Designing a minibinder against a 4-hydroxybenzoyl-CoA thioesterase domain protein

The surface that this binder covers consists mainly of two loops, bordered by side chains from nearby strands. It belongs to a 4-hydroxybenzoyl-CoA thioesterase domain protein from Piscirickettsiaceae, and the binder is a helical miniprotein of 86 residues.

Target sequence: MKWQHPSPFILEHTVSEEDLDFLRHVNNKKYLSWLEWVSWQHSLSVGIDQALQQKVGKIMVVKQHELNYHAGCFLDDELLIGTWVGDQIGCCQRKRFYQIFRKSDQRLVFSGHTLWACMDLKTYRASVIPDEFIQPYLEN

Starting binder sequence: NHENLLKAVAILVKHISEEEAGKLIFFLNKAMNEGDLRRLIALADDVILWFEDMMSNVEEGSDDWKEYSEGKEYAEKALKELKALQ

The two are predicted to dock like this:
Amino acid sequence: MKWQHPSPFILEHTVSEEDLDFLRHVNNKKYLSWLEWVSWQHSLSVGIDQALQQKVGKIMVVKQHELNYHAGCFLDDELLIGTWVGDQIGCCQRKRFYQIFRKSDQRLVFSGHTLWACMDLKTYRASVIPDEFIQPYLEN
Amino acid sequence: NHENLLKAVAILVKHISEEEAGKLIFFLNKAMNEGDLRRLIALADDVILWFEDMMSNVEEGSDDWKEYSEGKEYAEKALKELKALQ
Repeated sequence: MKWQHPSPFILEHTVSEEDLDFLRHVNNKKYLSWLEWVSWQHSLSVGIDQALQQKVGKIMVVKQHELNYHAGCFLDDELLIGTWVGDQIGCCQRKRFYQIFRKSDQRLVFSGHTLWACMDLKTYRASVIPDEFIQPYLEN
Repeated sequence: NHENLLKAVAILVKHISEEEAGKLIFFLNKAMNEGDLRRLIALADDVILWFEDMMSNVEEGSDDWKEYSEGKEYAEKALKELKALQ
């Protein structure tokens, strides 16, 4: 696999009947579900959970997705769903990147990113991303 | 040579917390000193986000709305100038 990051967080998923549309391809909506799943699992793996969000009083909210579907996926395809966070280059917004590979042929079947923005839970206003959401990704 | 971005930030820092203003200014100064065009573009986007958020929380046409709109216009000019340098 040619990951665009040296240490992606990776989960495995085998395509099941639940993932398919009536044309027997993976429903495009399922890719978004997998992105949400892998993102949350990655967050948990570095210690950023709901309790920390409540303690800090901030969350990250989705501003935009970029979704690129490079190949159809079919029943029993074994997928590697990888994600990483982009560098902290601004102060309020951060990108999370994704790549999905099919194990059988090592094909890149999906790539994209999510643009996240920080929100203060008290005011519902835009906010600077707290160190608590940055440092755990740097340490891992 | 970053006049428009600095004008936008000067307006913005009057309306955010001292801590947030300090962090923004730190990142801005670092990006300008290093000539980091990518970071300057990202910071201009952050400033625009902030002004859009503030404008959505006040009555359109109010004195506050007009001030925020002016700040947003400076940030948008800065973003355009920075992207032209890529």

One target loop runs from Gln88 to Cys92 and the other from Thr123 to Val128, with Lys58, Lys63, Gln93, Ala117 and Met119 on the strands. The binder faces them with its second and third helices. Every structure and every effect on binding described here comes from computation, with no experimental measurement behind it. Each trial makes one or two replacements in the template, meaning the best design so far, and is judged against it. The starting binder is the first template.

1. What does L24Q/D53F, with one replacement in helix 2 and one in helix 3, do to binding? Prediction: the variant is predicted to bind worse. In the template, binder Asp53 forms a salt bridge with target Arg125 and a hydrogen bond to the backbone of Ala126, while binder Leu24 only grazes target Cys91. Phenylalanine is bulky and has no hydrogen-bonding group, and glutamine makes a hydrophobic position polar. Either could be responsible, and the variant cannot be placed on the target reliably enough to read its new contacts.

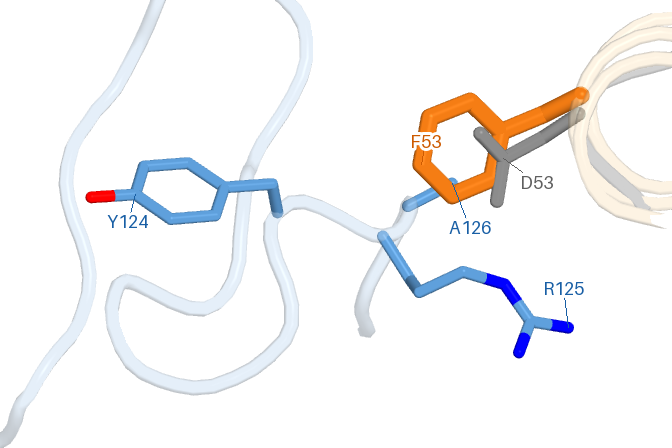
D53F overlaid on the template pose near target Tyr124, Arg125 and Ala126, with the old side chain in gray, the new one in orange and target residues in blue. These views use one predicted model apiece and draw its polar contacts as dashes; only those that persist from model to model count as bonds in the text.

2. How does the design respond to A42E in helix 3? Prediction: predicted affinity decreases. Binder Ala42 rests its methyl group against target Ile89. No dependable bound structure emerges for the variant, but a long, charged glutamate is probably a poor partner for a hydrophobic side chain at such close range.

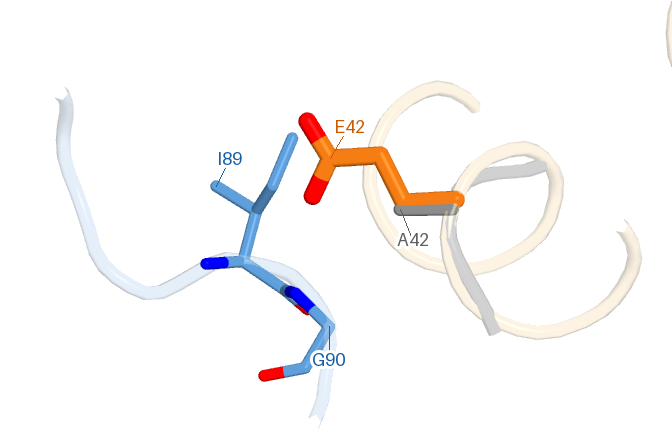
A42E overlaid on the template pose beside target Ile89 and Gly90.

3. What follows from L49N, further along helix 3? Prediction: this replacement is predicted to weaken binding. Binder Leu49 lies against target Lys63, Gln93 and Ala126, where the strands meet a loop. Although lysine and glutamine have polar tips, their carbon stems offer a surface that leucine can cover. The shorter, polar asparagine probably covers it less well, though its own placement is uncertain.

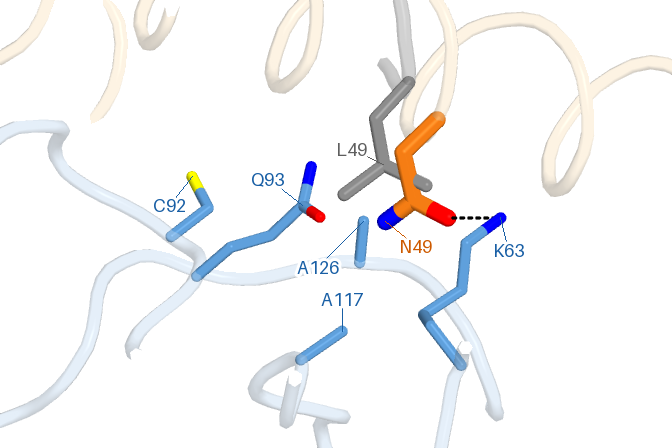
L49N among target Lys63, Cys92, Gln93, Ala117 and Ala126.

4. What happens when adjacent helix 3 aspartates change together in D45L/D46H? Prediction: predicted binding is reduced. Binder Asp45 has only a glancing contact with target Gln93. Binder Asp46, by contrast, nestles against target Gly90, Cys91 and Cys92 and hydrogen bonds to the backbone from Cys91 to Gln93, as well as to the Gln93 side chain. Losing that network is the likelier cause, but the replacements come together and the variant's binding geometry is unresolved.

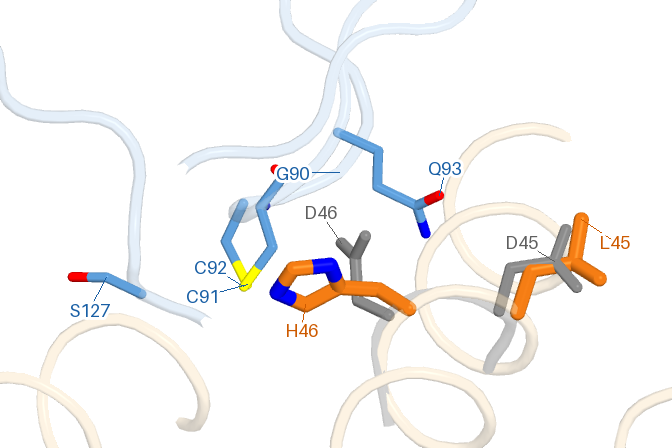
D45L/D46H overlaid on the template pose with target Gly90 to Gln93 and Ser127.

5. How does D46L fare as a single replacement? Prediction: it is predicted to be deleterious. Leucine branches much as aspartate does, but it has no side-chain oxygens to accept hydrogen bonds from the target backbone at Cys91 and Cys92. The modelled complex is unreliable, yet the outcome suggests that a roughly similar shape is not enough for this loop.

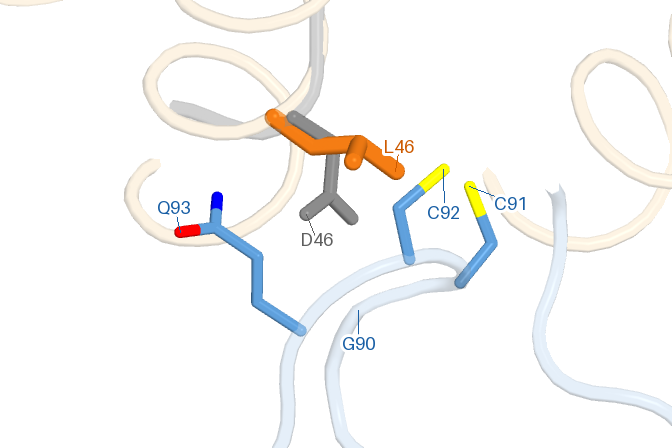
D46L overlaid on the template pose beside target Gly90, Cys91, Cys92 and Gln93.

6. What is the effect of E20M/A42L, in helices 2 and 3? Prediction: the pair is predicted to bind worse than the template. Binder Glu20 hydrogen bonds to target Ser127 and to the backbone of Val128, and also leans on that valine. Methionine could supply the nonpolar contact but hardly the hydrogen bonds, while leucine at binder position 42 may crowd target Ile89. Without a trustworthy structure or separate replacements, neither explanation can be singled out.

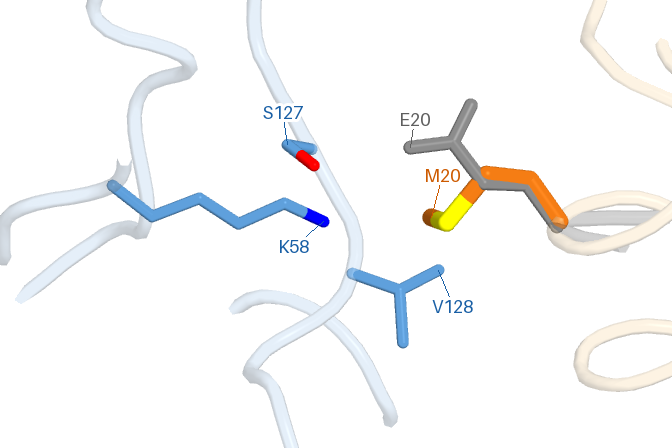
E20M overlaid on the template pose near target Lys58, Ser127 and Val128.

7. Does D46A, in helix 3, change binding? Prediction: predicted affinity decreases. Alanine cannot reproduce the hydrogen bonds from binder Asp46 to target Cys91, Cys92 and Gln93, and the variant settles into no clear arrangement on the target. Because so small a side chain is unlikely to clash, the result points to lost interactions as the cause.

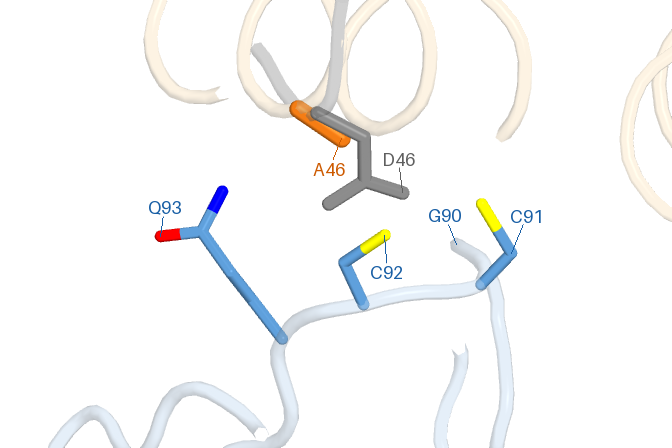
D46A overlaid on the template pose next to target Gly90 through Gln93.

8. What does D46H do when binder Asp45 stays in place? Prediction: on its own, it is predicted to weaken binding. Histidine can form hydrogen bonds, but its larger, mostly neutral ring presumably cannot meet the target backbone around Cys91 and Cys92 as a compact carboxylate does. Where the ring would sit is uncertain. This trial shows that D46H needs no help from D45L to lower predicted affinity, and leaves the effect of D45L unknown.

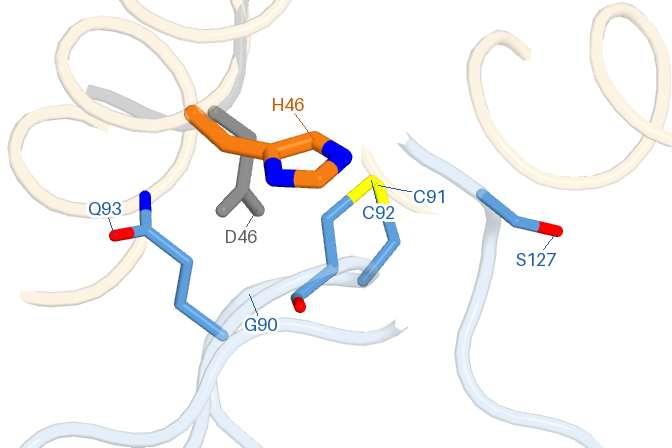
D46H overlaid on the template pose with target Gly90 to Gln93 and Ser127.

9. How does the same histidine fare alongside a helix 2 replacement, in F27L/D46H? Prediction: the combination is predicted to be deleterious. Binder Phe27 and Asp46 both touch target Cys91 in the template, so the two replacements act on the same loop. The new contacts cannot be assigned with confidence. Since D46H is unfavorable by itself, all that can be said of the smaller leucine at position 27 is that it does not rescue the design.

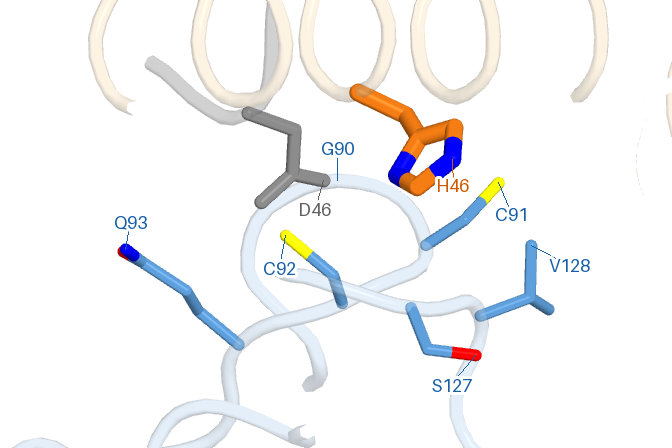
D46H with target Gly90 to Gln93, Ser127 and Val128.

10. What comes of W50D in helix 3? Prediction: predicted binding is reduced. The broad ring of binder Trp50 spans both target loops, meeting Cys91 and Cys92 on one and Val128 on the other. Aspartate is probably too short to bridge them, and it would bring a charge among largely nonpolar side chains. That reading rests on the template, since the variant yields no credible complex.

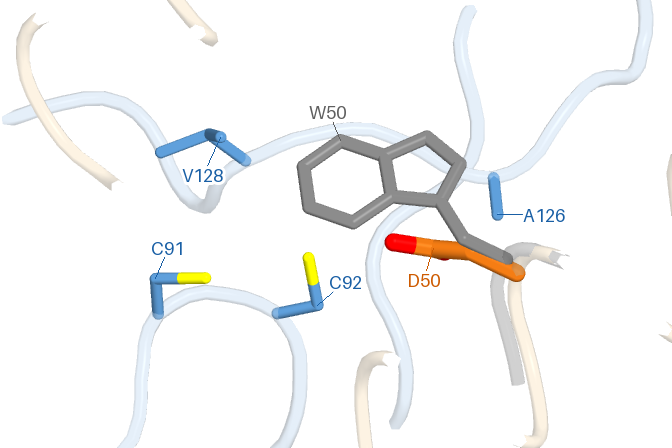
W50D overlaid on the template pose among target Cys91, Cys92, Ala126 and Val128.

11. What comes of E20D in helix 2? Prediction: predicted affinity increases greatly, and this variant becomes the template. Binder Asp20 keeps the hydrogen bond to target Ser127 and the contact with Val128. It lacks glutamate's bond to the Val128 backbone in this model, but fits against Ser127 and gains a salt bridge with target Lys58. Elsewhere, binder Trp50 now also meets target Ala126 and Ser127, and binder Leu43 reaches target Cys91, although binder Arg38 loses its salt bridge to target Asp87. Shortening the acid by one methylene seems to position its charge better and let the neighboring side chains fit more closely.

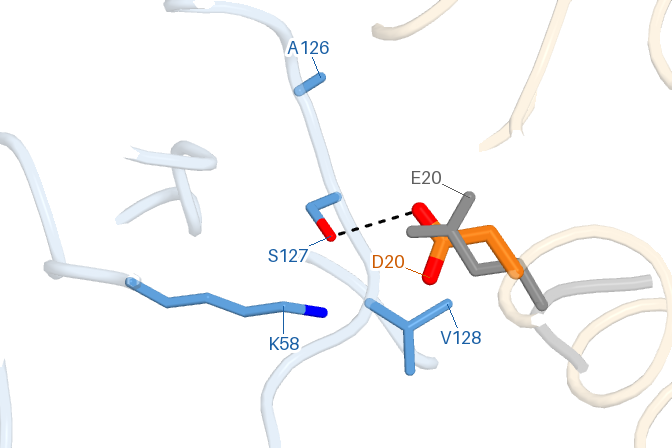
E20D with target Lys58, Ala126, Ser127 and Val128.

12. How do two aromatic replacements in helix 3, R38W/D46Y, affect the design? Prediction: it is predicted to bind far worse. In this template binder Arg38 only brushes target Ile89, whereas binder Asp46 still hydrogen bonds to target Gln93 and the backbone of Cys91 and Cys92. The variant has no well-defined bound position. Tyrosine's failure to stand in for aspartate would agree with the earlier trials at position 46, though tryptophan may add a cost of its own.

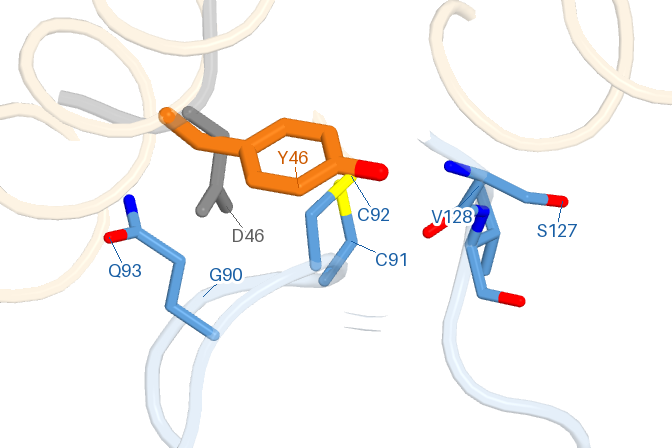
D46Y overlaid on the template pose with target Gly90 to Gln93, Ser127 and Val128.

13. What happens with R39Y/N57E, at opposite ends of helix 3? Prediction: predicted binding is sharply reduced. Binder Tyr39 lies against target Ile89 and Gly90 but lacks the hydrogen bond that arginine makes to the Ile89 backbone. Binder Glu57 exchanges asparagine's hydrogen bond to target Arg125 for a salt bridge, and binder His15 gains a backbone hydrogen bond to the same arginine. Meanwhile, binder Leu43 and Asp53 lose their close fit with target Gly90 and Ala126, respectively. The losses along the loops may outweigh the new charge pair, but the contacts do not fully explain so large a drop or show which replacement causes it.

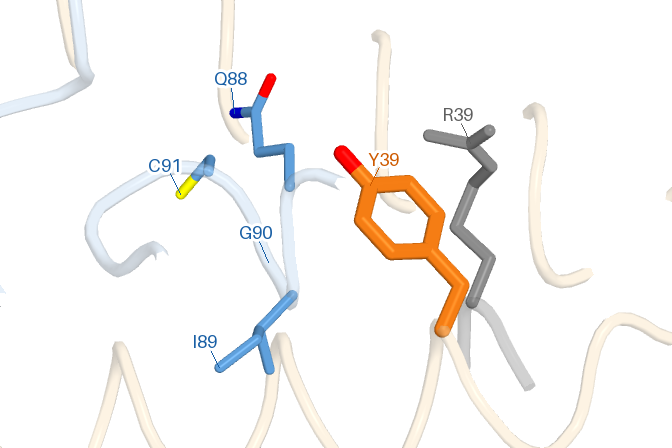
R39Y beside target Gln88, Ile89, Gly90 and Cys91.

14. Where does F27T, in helix 2, leave the design? Prediction: the replacement is predicted to weaken binding. Threonine still touches target Cys91, as phenylalanine does, but other contacts shift. Binder Trp50 parts from target Cys91, binder Leu43 parts from target Gly90, and binder Asn57 loses its hydrogen bond to target Arg125. New contacts of binder Arg38 with target Ile89 and binder Asp46 with target Gly90 apparently do not compensate. A small polar residue here may give less support to the surrounding hydrophobic side chains.

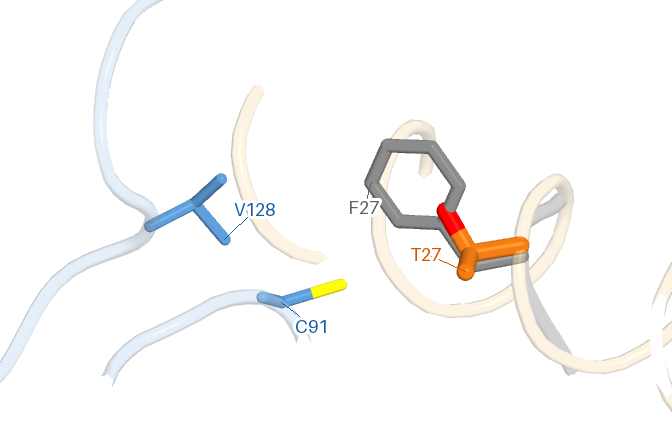
F27T near target Cys91 and Val128.

15. Where does F27I/D53T, in helices 2 and 3, leave the design? Prediction: it is predicted to bind far better, and both replacements join E20D in the template. Binder Thr53 preserves the hydrogen bond to the backbone of target Ala126 and the contact with Arg125, and it now reaches Met119. Binder Ile27 only skims target Cys91. Nearby, binder Met54 settles against target Arg125, while binder Asn57 leaves that arginine to hydrogen bond with the backbone of target Thr123 and Tyr124. Threonine's hydroxyl and methyl groups plausibly suit a site that combines exposed backbone with a methionine, but neither replacement is tested alone, so the gain belongs to the pair.

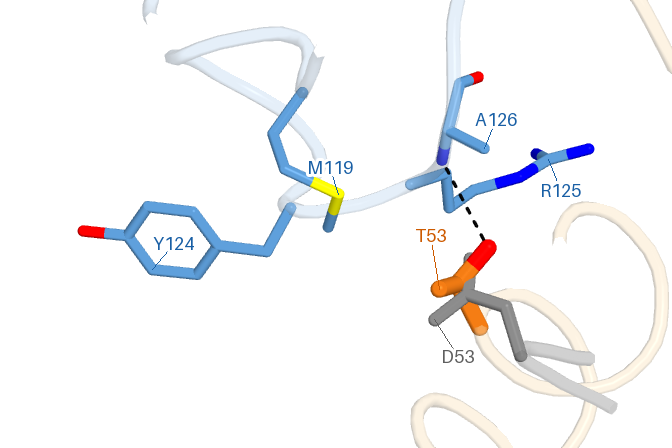
D53T with target Met119, Tyr124, Arg125 and Ala126.

16. How does the template respond to D20L in helix 2? Prediction: the replacement is predicted to be strongly deleterious. Binder Asp20 here pairs with target Lys58, hydrogen bonds to Ser127 and the Val128 backbone, and rests against Val128. Leucine could at most retain the nonpolar contact. The variant's placement is too uncertain to inspect, but the loss of charge and hydrogen bonding is a reasonable explanation.

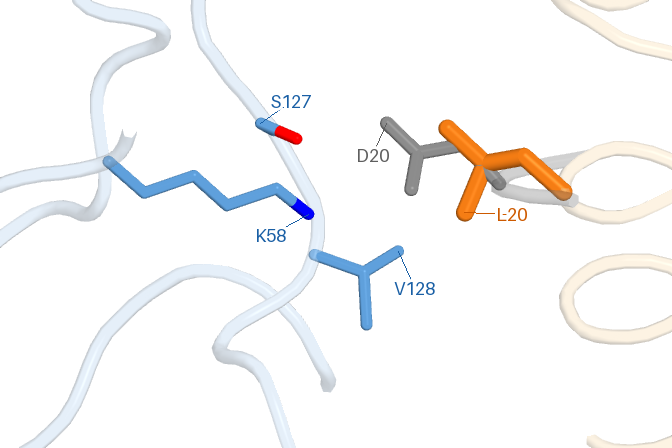
D20L overlaid on the template pose near target Lys58, Ser127 and Val128.

17. What does D20E do at the same position? Prediction: predicted affinity decreases. Binder Glu20 keeps the hydrogen bonds to target Ser127 and the Val128 backbone, but the salt bridge to Lys58 disappears. Binder Lys23, Leu43 and Trp50 also lose touch with target Val128, Cys91 and Ser127, respectively. The penalty is milder than that of leucine and runs opposite to the gain in trial 11, which suggests that both the acidic group and its reach matter.

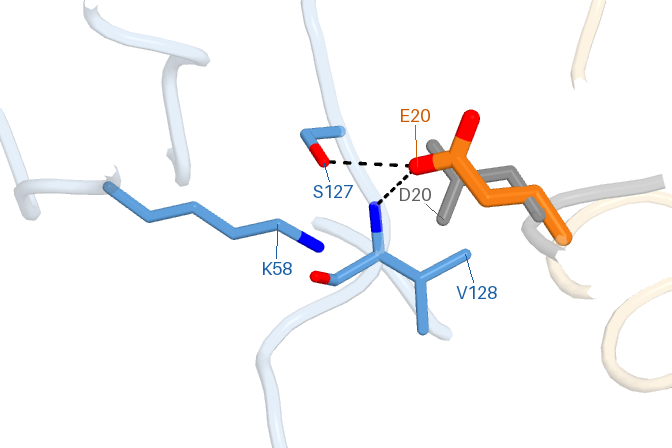
D20E with target Lys58, Ser127 and Val128.

18. What is the effect of R38M/D46E in helix 3? Prediction: the pair is predicted to weaken binding greatly. In the current template, binder Arg38 lies along target Ile89, and binder Asp46 bonds to target Gln93 and the backbone of Cys91 and Cys92. Glutamate conserves the charge, but its extra methylene may carry the carboxylate past those partners. This remains an inference, because no reliable complex is obtained and the methionine could also contribute.

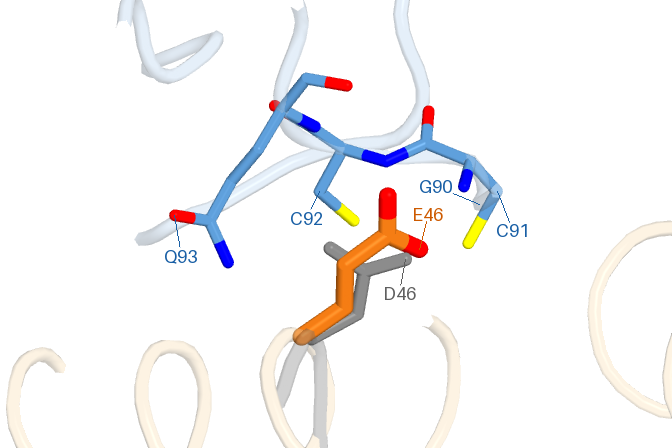
D46E overlaid on the template pose beside target Gly90, Cys91, Cys92 and Gln93.

The best design overall is that of trial 15, carrying E20D/F27I/D53T. It is predicted to bind far better than the starting binder, and its interface is modelled with confidence.

Final binder sequence: NHENLLKAVAILVKHISEEDAGKLIFILNKAMNEGDLRRLIALADDVILWFETMMSNVEEGSDDWKEYSEGKEYAEKALKELKALQ

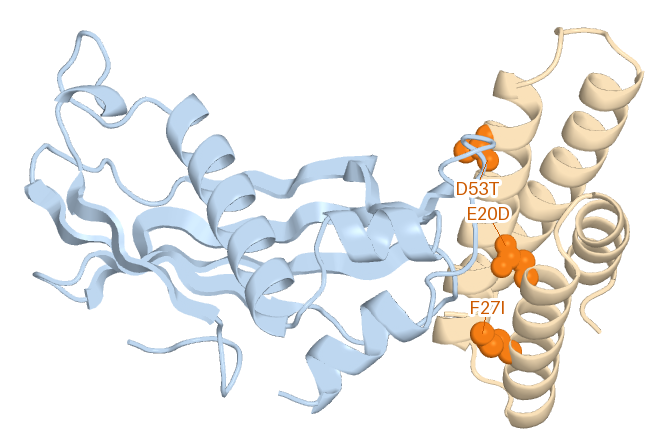
The whole final complex, with the target in pale blue, the binder in pale orange and the side chains changed by E20D/F27I/D53T as orange spheres.

For this target, the predictions favor a short acidic side chain at each loop. Binder Asp46 engages the backbone of target Cys91 and Cys92 together with Gln93, and binder Asp20 links target Lys58, Ser127 and Val128. Between them, the predictions favor substantial hydrophobic side chains, with binder Trp50 spanning the loops and binder Leu49 covering target Lys63, Gln93 and Ala126.

At the edges, the preferred design combines Ile27 with Thr53, the latter meeting target Met119 and the Ala126 backbone. It keeps a small Ala42 against target Ile89, and uses binder Arg39 and Asn57 for further hydrogen bonds to the target backbone. The predictions argue against replacing Asp46, lengthening or removing the acid at position 20, introducing an acid at position 42 or 50, and placing a small polar residue at position 27 or 49. Aromatic replacements at binder positions 38, 39 and 53 also appear in designs predicted to bind worse, but always with a second replacement, so the case against them is less certain.